The target is a phosphoribosyltransferase, and the binder is a 63-residue minibinder. Every structure and every change in binding described here is computed, and none has been measured at the bench.

Target: MNWKIECDALFDPEWFTISQMIMEVSQPFREAHGVPRGGVKLGNLLKQYGTKKEEDPICIIDDVLTTGGSMIEYAETEFENENVIGWVVFARTQLPQWVDALFRMPYIDEEGRIVKMIGINS
Starting binder, the first incumbent: NSFADMFIMYLAVMSVFDAIEKKGEEYVSDEIYKKLAELLEAVDNDDVERVIKLADEIKRLLQ

In silico complex, binder last:
Amino acid sequence: MNWKIECDALFDPEWFTISQMIMEVSQPFREAHGVPRGGVKLGNLLKQYGTKKEEDPICIIDDVLTTGGSMIEYAETEFENENVIGWVVFARTQLPQWVDALFRMPYIDEEGRIVKMIGINS
Amino acid sequence: NSFADMFIMYLAVMSVFDAIEKKGEEYVSDEIYKKLAELLEAVDNDDVERVIKLADEIKRLLQ
């Protein structure tokens, strides 16, 4: 049992605010699932907003996207053949097409150009 | 606390790009471009103090 994680989720107003920012703009999702370990706190907060409708996608959550590999692996492993969407708080690079972010860091592409927007399909 | 560090770095970086947008991209010299690359490397290294320092330097160069 992890008392710190559970207590932090209940009494962390910053994470609650982040969850509300996501809910303001997100499409409906059936269930919310956080990628261990960084996504668990936010995923738990978003669980209450799951519609439980089969037509709605599974929402996969992480706190920071660096490569997206953890989210892709989680989706393929736990939700193979499901319709999925994704949410992260910070994206440090180009988002997978099915993932959206609240805060997109600029990055430098392979050609040395500075890119101010990281992902196209939100 | 690493979340707070990410948010601090995000705000610093965004303040630089806001300054560039207000000034105009044509004013981004080779010197500023090099410092932008260093700034983004500092973000990747989670070097919060260096991110803040570089952000301030770039904004001064854009004045």

### Mutant 1: positions 33 and 40

The mutations are tyrosine 33 to phenylalanine and leucine 40 to phenylalanine, both in the binder's helix 2. This mutant is expected to be a weaker binder, so the starting design remains the incumbent. There, Tyr33 hydrogen-bonds to the backbone of the target's Gly112 and packs on Ile114, while Leu40 rests on Pro106, Tyr107 and Ile108. The mutant's interface is not modelled reliably. Phe33 has no hydroxyl with which to keep the hydrogen bond, which may contribute to the loss.

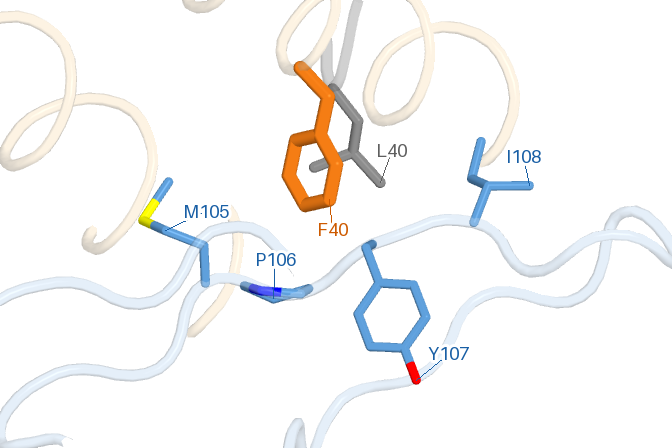
Leucine 40 to phenylalanine, with the old side chain gray, the new one orange and the target's Met105, Pro106, Tyr107 and Ile108 blue; the mutant is laid onto the earlier pose. Only one of the repeated predictions is pictured each time, with dashes for its possible hydrogen bonds; a bond that most other predictions lack is treated as absent in the text.

### Mutant 2: positions 6, 14 and 40

Three mutations come together: methionine 6 to isoleucine and methionine 14 to glutamate in helix 1, and leucine 40 to tyrosine in helix 2. The mutant comes out behind in the prediction, and the incumbent stays. Met6 had covered the target's Phe90 and Arg92, Met14 had covered Pro106, and Leu40 had lain on Pro106, Tyr107 and Ile108. The new contacts cannot be read with confidence. Putting a charge at position 14, against a proline, is one plausible cost among the three.

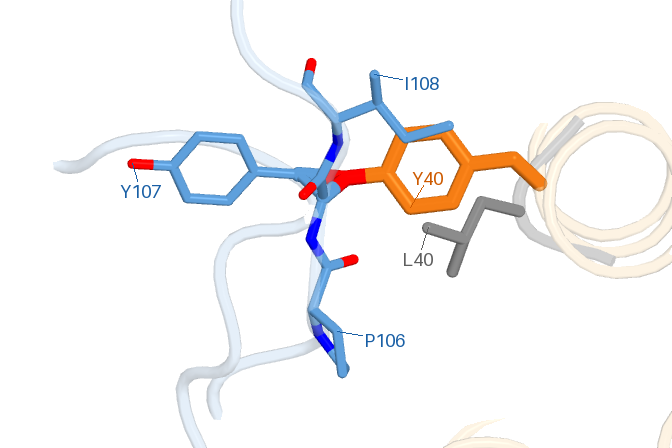
Leucine 40 to tyrosine, shown with the target's Pro106, Tyr107 and Ile108.

### Mutant 3: position 43

The single mutation is valine 43 to isoleucine, in helix 2. It is disfavored by the calculation and is not carried forward. In the incumbent, Val43 packs on the target's Met105, and its own backbone hydrogen-bonds to Arg92. Isoleucine is just as nonpolar but slightly larger, so the extra bulk may be hard to fit beside Met105. The model of the mutant is too uncertain to confirm this.

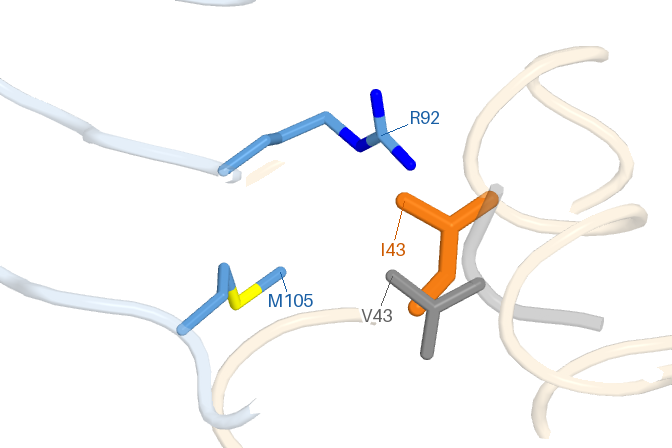
Valine 43 to isoleucine, shown with the target's Arg92 and Met105.

### Mutant 4: positions 14 and 25

Methionine 14 in helix 1 becomes glycine, and glutamate 25 in the loop between the helices becomes threonine. The pair is predicted to destabilize the complex, leaving the incumbent unchanged. Met14 packs on the target's Pro106, whereas Glu25 has no steady contact. Glycine has no side chain to cover the proline, which may explain part of the loss, although the two mutations are not separated and the new interface is unresolved.

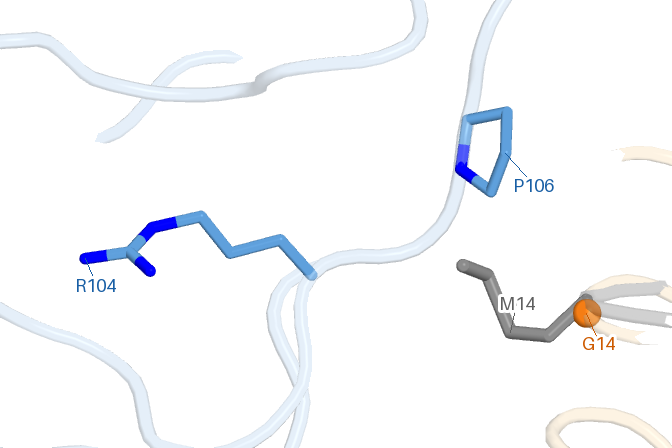
Methionine 14 to glycine, laid onto the earlier pose, with the target's Arg104 and Pro106.

### Mutant 5: positions 8, 14 and 40

This mutant combines isoleucine 8 to valine and methionine 14 to glutamine, both in helix 1, with leucine 40 to tyrosine in helix 2. The calculation again prefers the incumbent. Ile8 makes no steady contact with the target, but Met14 sits on Pro106, and Leu40 on Pro106, Tyr107 and Ile108. Glutamine is polar where methionine is not, which may suit the proline poorly. With no dependable view of the new contacts, the loss cannot be assigned to one position.

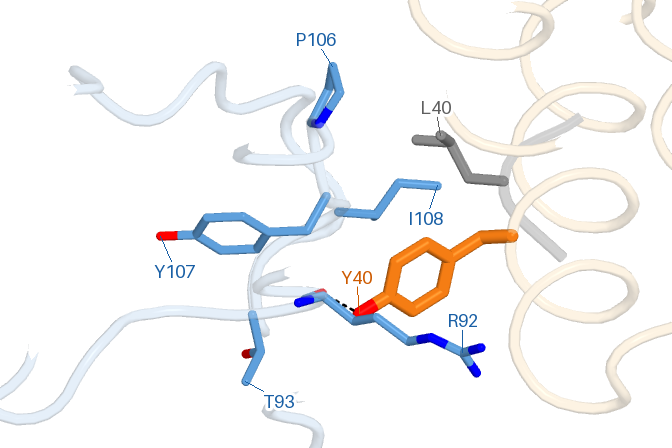
Leucine 40 to tyrosine, shown with the target's Arg92, Thr93, Pro106, Tyr107 and Ile108.

### Mutant 6: position 40

Leucine 40 to alanine, in helix 2, is tested alone. It is expected to be a weaker binder than the incumbent, which is kept. Leu40 covers the target's Pro106, Tyr107 and Ile108. Alanine is also nonpolar but much smaller, so the likely cost is lost coverage of these three residues. The mutant's own contacts remain unclear.

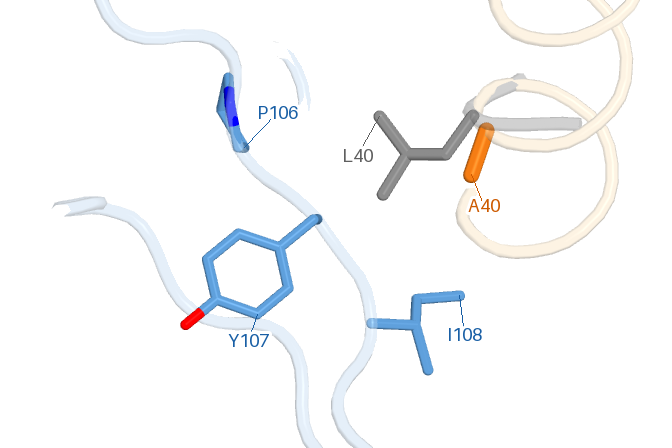
Leucine 40 to alanine, laid onto the earlier pose, with the target's Pro106, Tyr107 and Ile108.

### Mutant 7: positions 3, 7 and 17

Three helix 1 phenylalanines change at once: phenylalanine 3 to alanine, phenylalanine 7 to histidine and phenylalanine 17 to tyrosine. The mutant falls far behind in the prediction, and the incumbent stands. Phe3 had packed on the target's Trp15, Ile18, Val89 and Phe90; Phe7 on Phe90 and Phe103; and Phe17 on Pro106, Ile114 and Lys116. Less nonpolar surface along this helix is a reasonable explanation, but the interface is not resolved and no single mutation can be blamed.

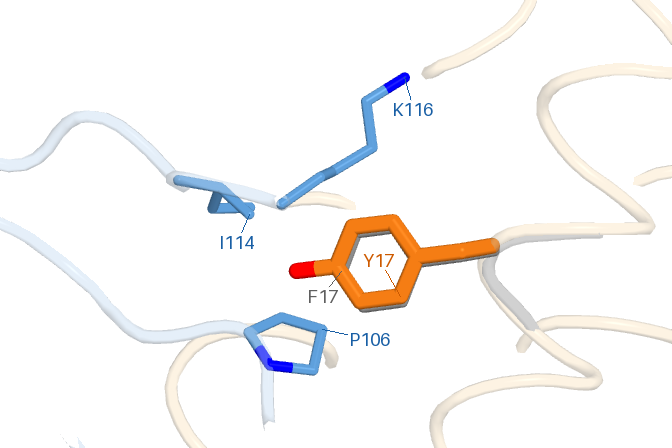
Phenylalanine 17 to tyrosine, laid onto the earlier pose, with the target's Pro106, Ile114 and Lys116.

### Mutant 8: positions 25, 43 and 46

The mutations are glutamate 25 to glutamine in the interhelix loop, valine 43 to leucine in helix 2, and aspartate 46 to tyrosine in the loop after it. Together they are disfavored by the calculation, so none is kept. Glu25 has no steady contact, Val43 packs on the target's Met105, and Asp46 forms a salt bridge with Arg92. Tyrosine carries no negative charge to preserve that bridge, a probable part of the cost, though the new contacts are not known.

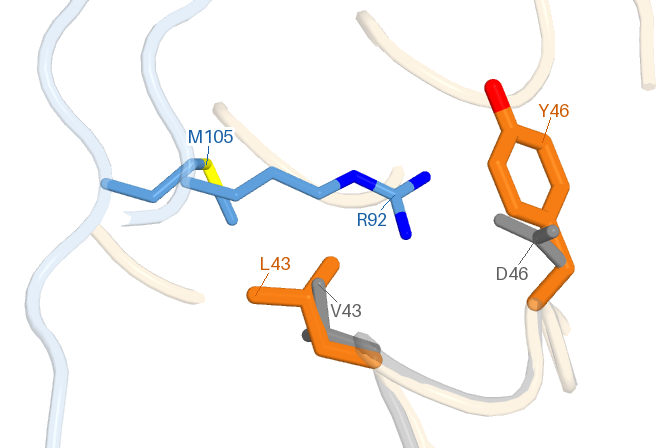
Valine 43 to leucine and aspartate 46 to tyrosine, laid onto the earlier pose, with the target's Arg92 and Met105.

### Mutant 9: position 17

Phenylalanine 17 to leucine is made alone, near the middle of the binder's helix 1. The prediction puts it level with the incumbent, which is retained. Phe17 touches the target's Pro106, Ile114 and Lys116; Leu17 keeps Pro106 and Lys116 but gives up Ile114, and the binder's Tyr33 loses its packing there too. An aromatic ring does not seem essential here, since another nonpolar side chain preserves most of the contact.

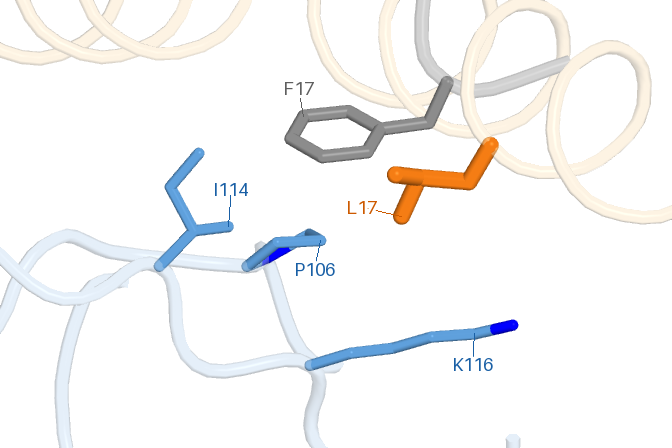
Phenylalanine 17 to leucine, shown with the target's Pro106, Ile114 and Lys116.

### Mutant 10: position 3

The only mutation is phenylalanine 3 to methionine, near the start of helix 1. It is predicted to stabilize the complex by a wide margin and becomes the new incumbent. Phe3 packs on the target's Trp15, Ile18, Val89 and Phe90. Met3 keeps Trp15, Val89 and Phe90, and exchanges Ile18 for Asp63. Methionine is nonpolar like phenylalanine but more flexible, which may let it settle better among these residues. The modest change in contacts does not by itself account for so large a gain.

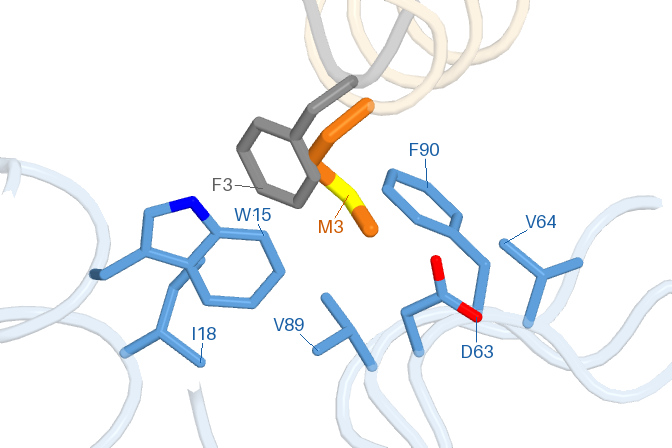
Phenylalanine 3 to methionine, shown with the target's Trp15, Ile18, Asp63, Val64, Val89 and Phe90.

### Mutant 11: positions 33 and 40

Two helix 2 mutations are added to the Met3 incumbent: tyrosine 33 to arginine and leucine 40 to tyrosine. The result is expected to be a much weaker binder and is dropped. Arg33 gains a hydrogen bond to the backbone of the target's Gly112 but loses packing on Ile114. Tyr40 gains one to the backbone of Pro106, yet no longer packs on Ile108 or Ile114. Less nonpolar contact may outweigh the new polar contacts, though this pair does not show which mutation matters more.

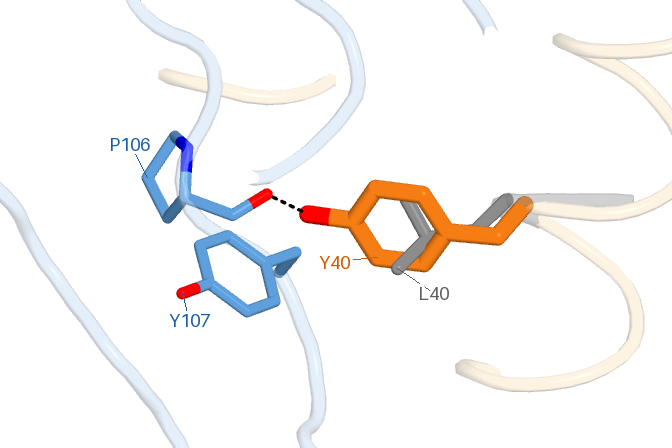
Leucine 40 to tyrosine, with the old binder laid onto the new pose and the target's Pro106 and Tyr107.

### Mutant 12: positions 6, 37 and 40

Methionine 6 in helix 1 becomes glutamate, while alanine 37 becomes tyrosine and leucine 40 becomes asparagine in helix 2. This mutant comes out ahead in the prediction and replaces the incumbent. Glu6 forms a salt bridge with the target's Arg92 and packs on Val64 and Phe90. Tyr37, where alanine had barely reached Ile108, packs on it and hydrogen-bonds to the backbone of Asp109 and Gly112. Asn40 gives up leucine's packing for a hydrogen bond to the backbone of Ile108. The pose shifts, so the gain belongs to the set; the added charged and polar pairings are its likeliest source.

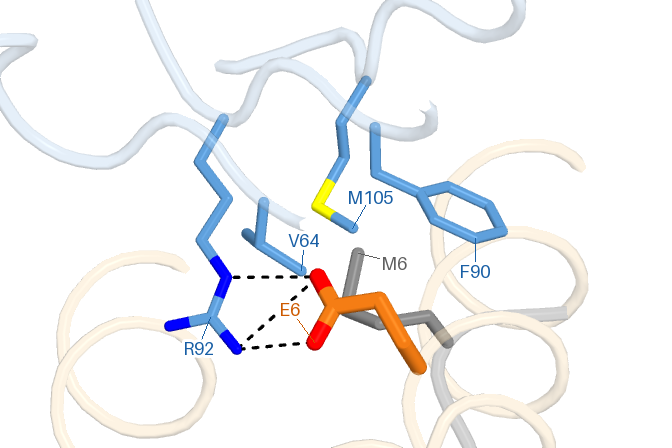
Methionine 6 to glutamate, shown with the target's Val64, Phe90, Arg92 and Met105.

### Mutant 13: positions 3 and 20

In helix 1, methionine 3 returns to phenylalanine and isoleucine 20 becomes valine. The pair is strongly disfavored by the calculation, and the incumbent is unchanged. Met3 lies against the target's Trp15, Asp63, Val89 and Phe90, while Ile20 only grazes Ile114. Position 3 is the likelier source of the loss, given phenylalanine's earlier disadvantage there, but the new interface is not modelled dependably and the mutations are not separated.

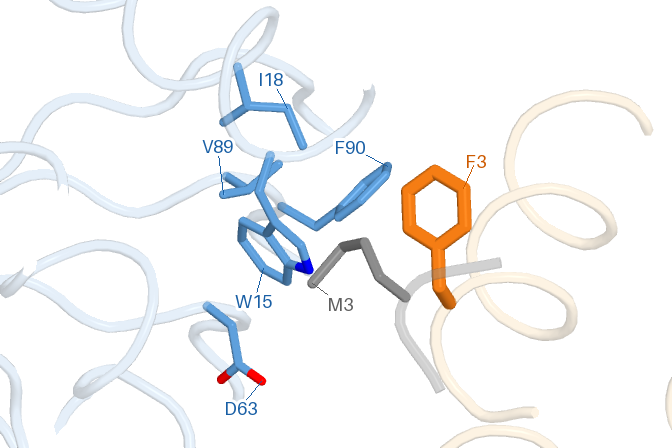
Methionine 3 to phenylalanine, laid onto the earlier pose, with the target's Trp15, Ile18, Asp63, Val89 and Phe90.

### Mutant 14: positions 22 and 33

Lysine 22, at the end of helix 1, becomes glutamate, and tyrosine 33 in helix 2 becomes arginine. The mutant is expected to be a stronger binder and is the new incumbent. Position 22 has no steady target contact before or after. Arg33 keeps tyrosine's packing on the target's Ile108 and adds a hydrogen bond to the backbone of Gly112, a plausible reason for the gain. The same arginine appeared in a losing pair beside Tyr40, so its benefit may depend on its neighbors.

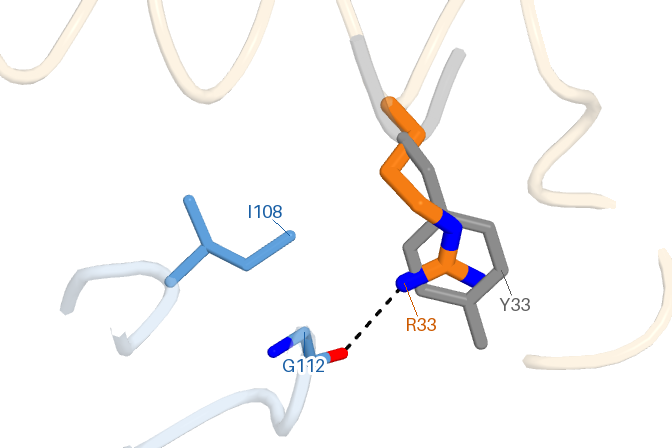
Tyrosine 33 to arginine, shown with the target's Ile108 and Gly112.

### Mutant 15: positions 2, 3 and 17

Serine 2, before helix 1, becomes glutamine; within the helix, methionine 3 becomes glutamine and phenylalanine 17 becomes lysine. The mutant is predicted to destabilize the complex severely, so the incumbent stays. Gln3 retains the target's Trp15 and hydrogen-bonds to Asp63, but loses Phe90. Lys17 keeps Pro106 and Ile114 but loses Tyr107. The pose shifts, and the binder's Asp18 and Glu21 lose their salt bridges with the target's Lys116. A new positive charge near that lysine may be unfavorable.

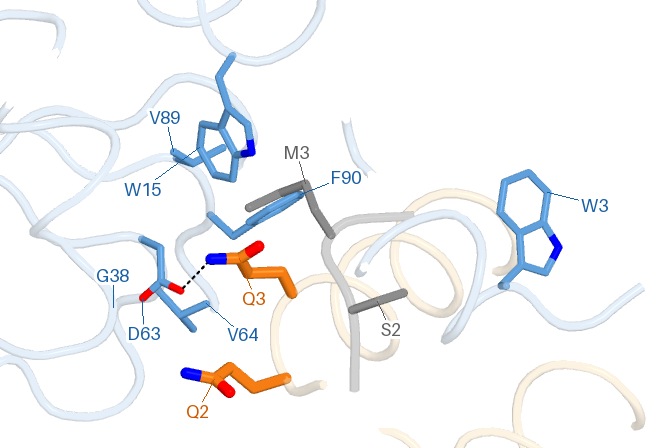
Methionine 3 to glutamine and serine 2 to glutamine, shown with the target's Trp3, Trp15, Gly38, Asp63, Val64, Val89 and Phe90.

### Mutant 16: positions 6, 33 and 40

Glutamate 6 in helix 1 returns to methionine, and in helix 2 arginine 33 becomes phenylalanine and asparagine 40 returns to leucine. The trio comes out behind in the prediction, and the incumbent holds. Met6 still packs on the target's Phe90 and Arg92, but without the salt bridge. Phe33 and Leu40 lose the hydrogen bonds to the backbone of Gly112 and Ile108. Leu40 regains packing on Pro106, Tyr107, Ile108 and Ile114, which apparently does not compensate for the lost polar contacts.

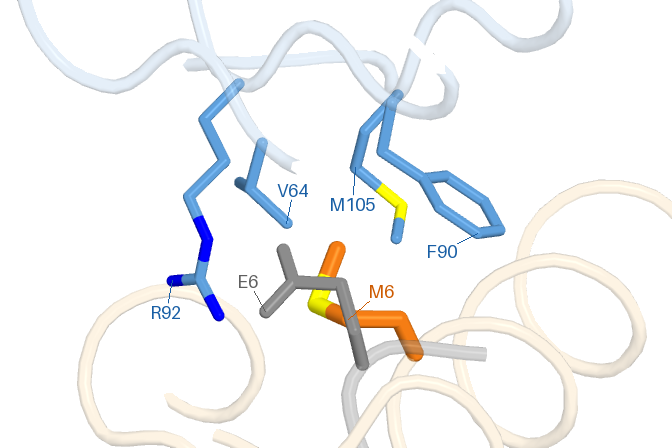
Glutamate 6 to methionine, shown with the target's Val64, Phe90, Arg92 and Met105.

### Mutant 17: positions 6, 17 and 44

The mutations are glutamate 6 to tryptophan and phenylalanine 17 to aspartate in helix 1, and aspartate 44 to tryptophan in helix 2. The incumbent is favored by a wide margin. Trp6 packs on the target's Val64, Phe90, Arg92 and Met105 but cannot form the salt bridge. Asp17 pairs with Lys116 while losing Pro106, Tyr107 and Ile114, and Trp44 reaches Thr66. With the pose shifted, the loss has no single owner, though a charge replacing phenylalanine's broad nonpolar contact is a likely contributor.

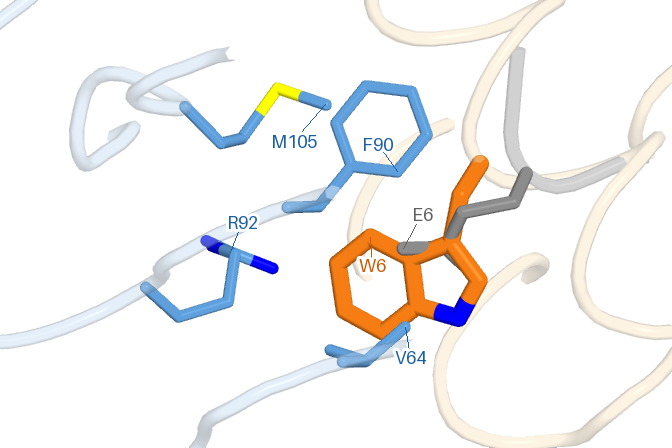
Glutamate 6 to tryptophan, shown with the target's Val64, Phe90, Arg92 and Met105.

### The final design and what the target wants

The best design overall is Mutant 14, predicted to bind far better than the starting binder. It carries Met3, Glu6, Glu22, Arg33, Tyr37 and Asn40.

Final binder: NSMADEFIMYLAVMSVFDAIEEKGEEYVSDEIRKKLYELNEAVDNDDVERVIKLADEIKRLLQ

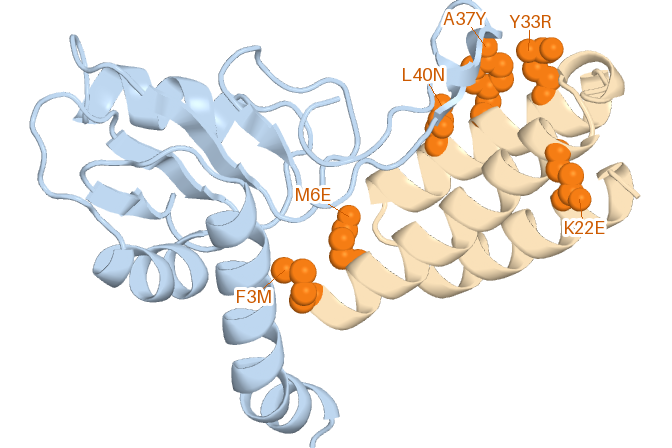
The whole final complex, with the target pale blue, the binder pale orange and the side chains that differ from the start as orange spheres.

The predictions favor a nonpolar helix 1 against this target, with charged and polar groups at selected points. Position 3 gives the clearest lesson: methionine beats phenylalanine when tested alone, beside the target's Trp15 and Phe90. Position 17 accepts phenylalanine or leucine equally, while lysine and aspartate appear only in combinations that lose badly. Methionine 14 suits Pro106 better than the glutamate, glycine or glutamine mutants suggest, though none was tested alone.

Near Arg92, an acid at position 6 looks preferable to isoleucine, methionine or tryptophan, again only in combinations. Asp46 supplies a second negative charge there and is best kept. Valine 43 should stay, since even isoleucine alone is disfavored.

In helix 2, side chains that hydrogen-bond to the target's backbone from Ile108 to Gly112 seem valuable: Tyr37, Asn40 and Arg33 in the final design. Their effects are not isolated, and position 40 depends on context. Leucine beats alanine there in the starting design, and asparagine succeeds only alongside Glu6 and Tyr37. The safest course is to keep such partners together, avoid trimming nonpolar contacts, and avoid adding positive charge near Lys116, where Asp18 and Glu21 form salt bridges.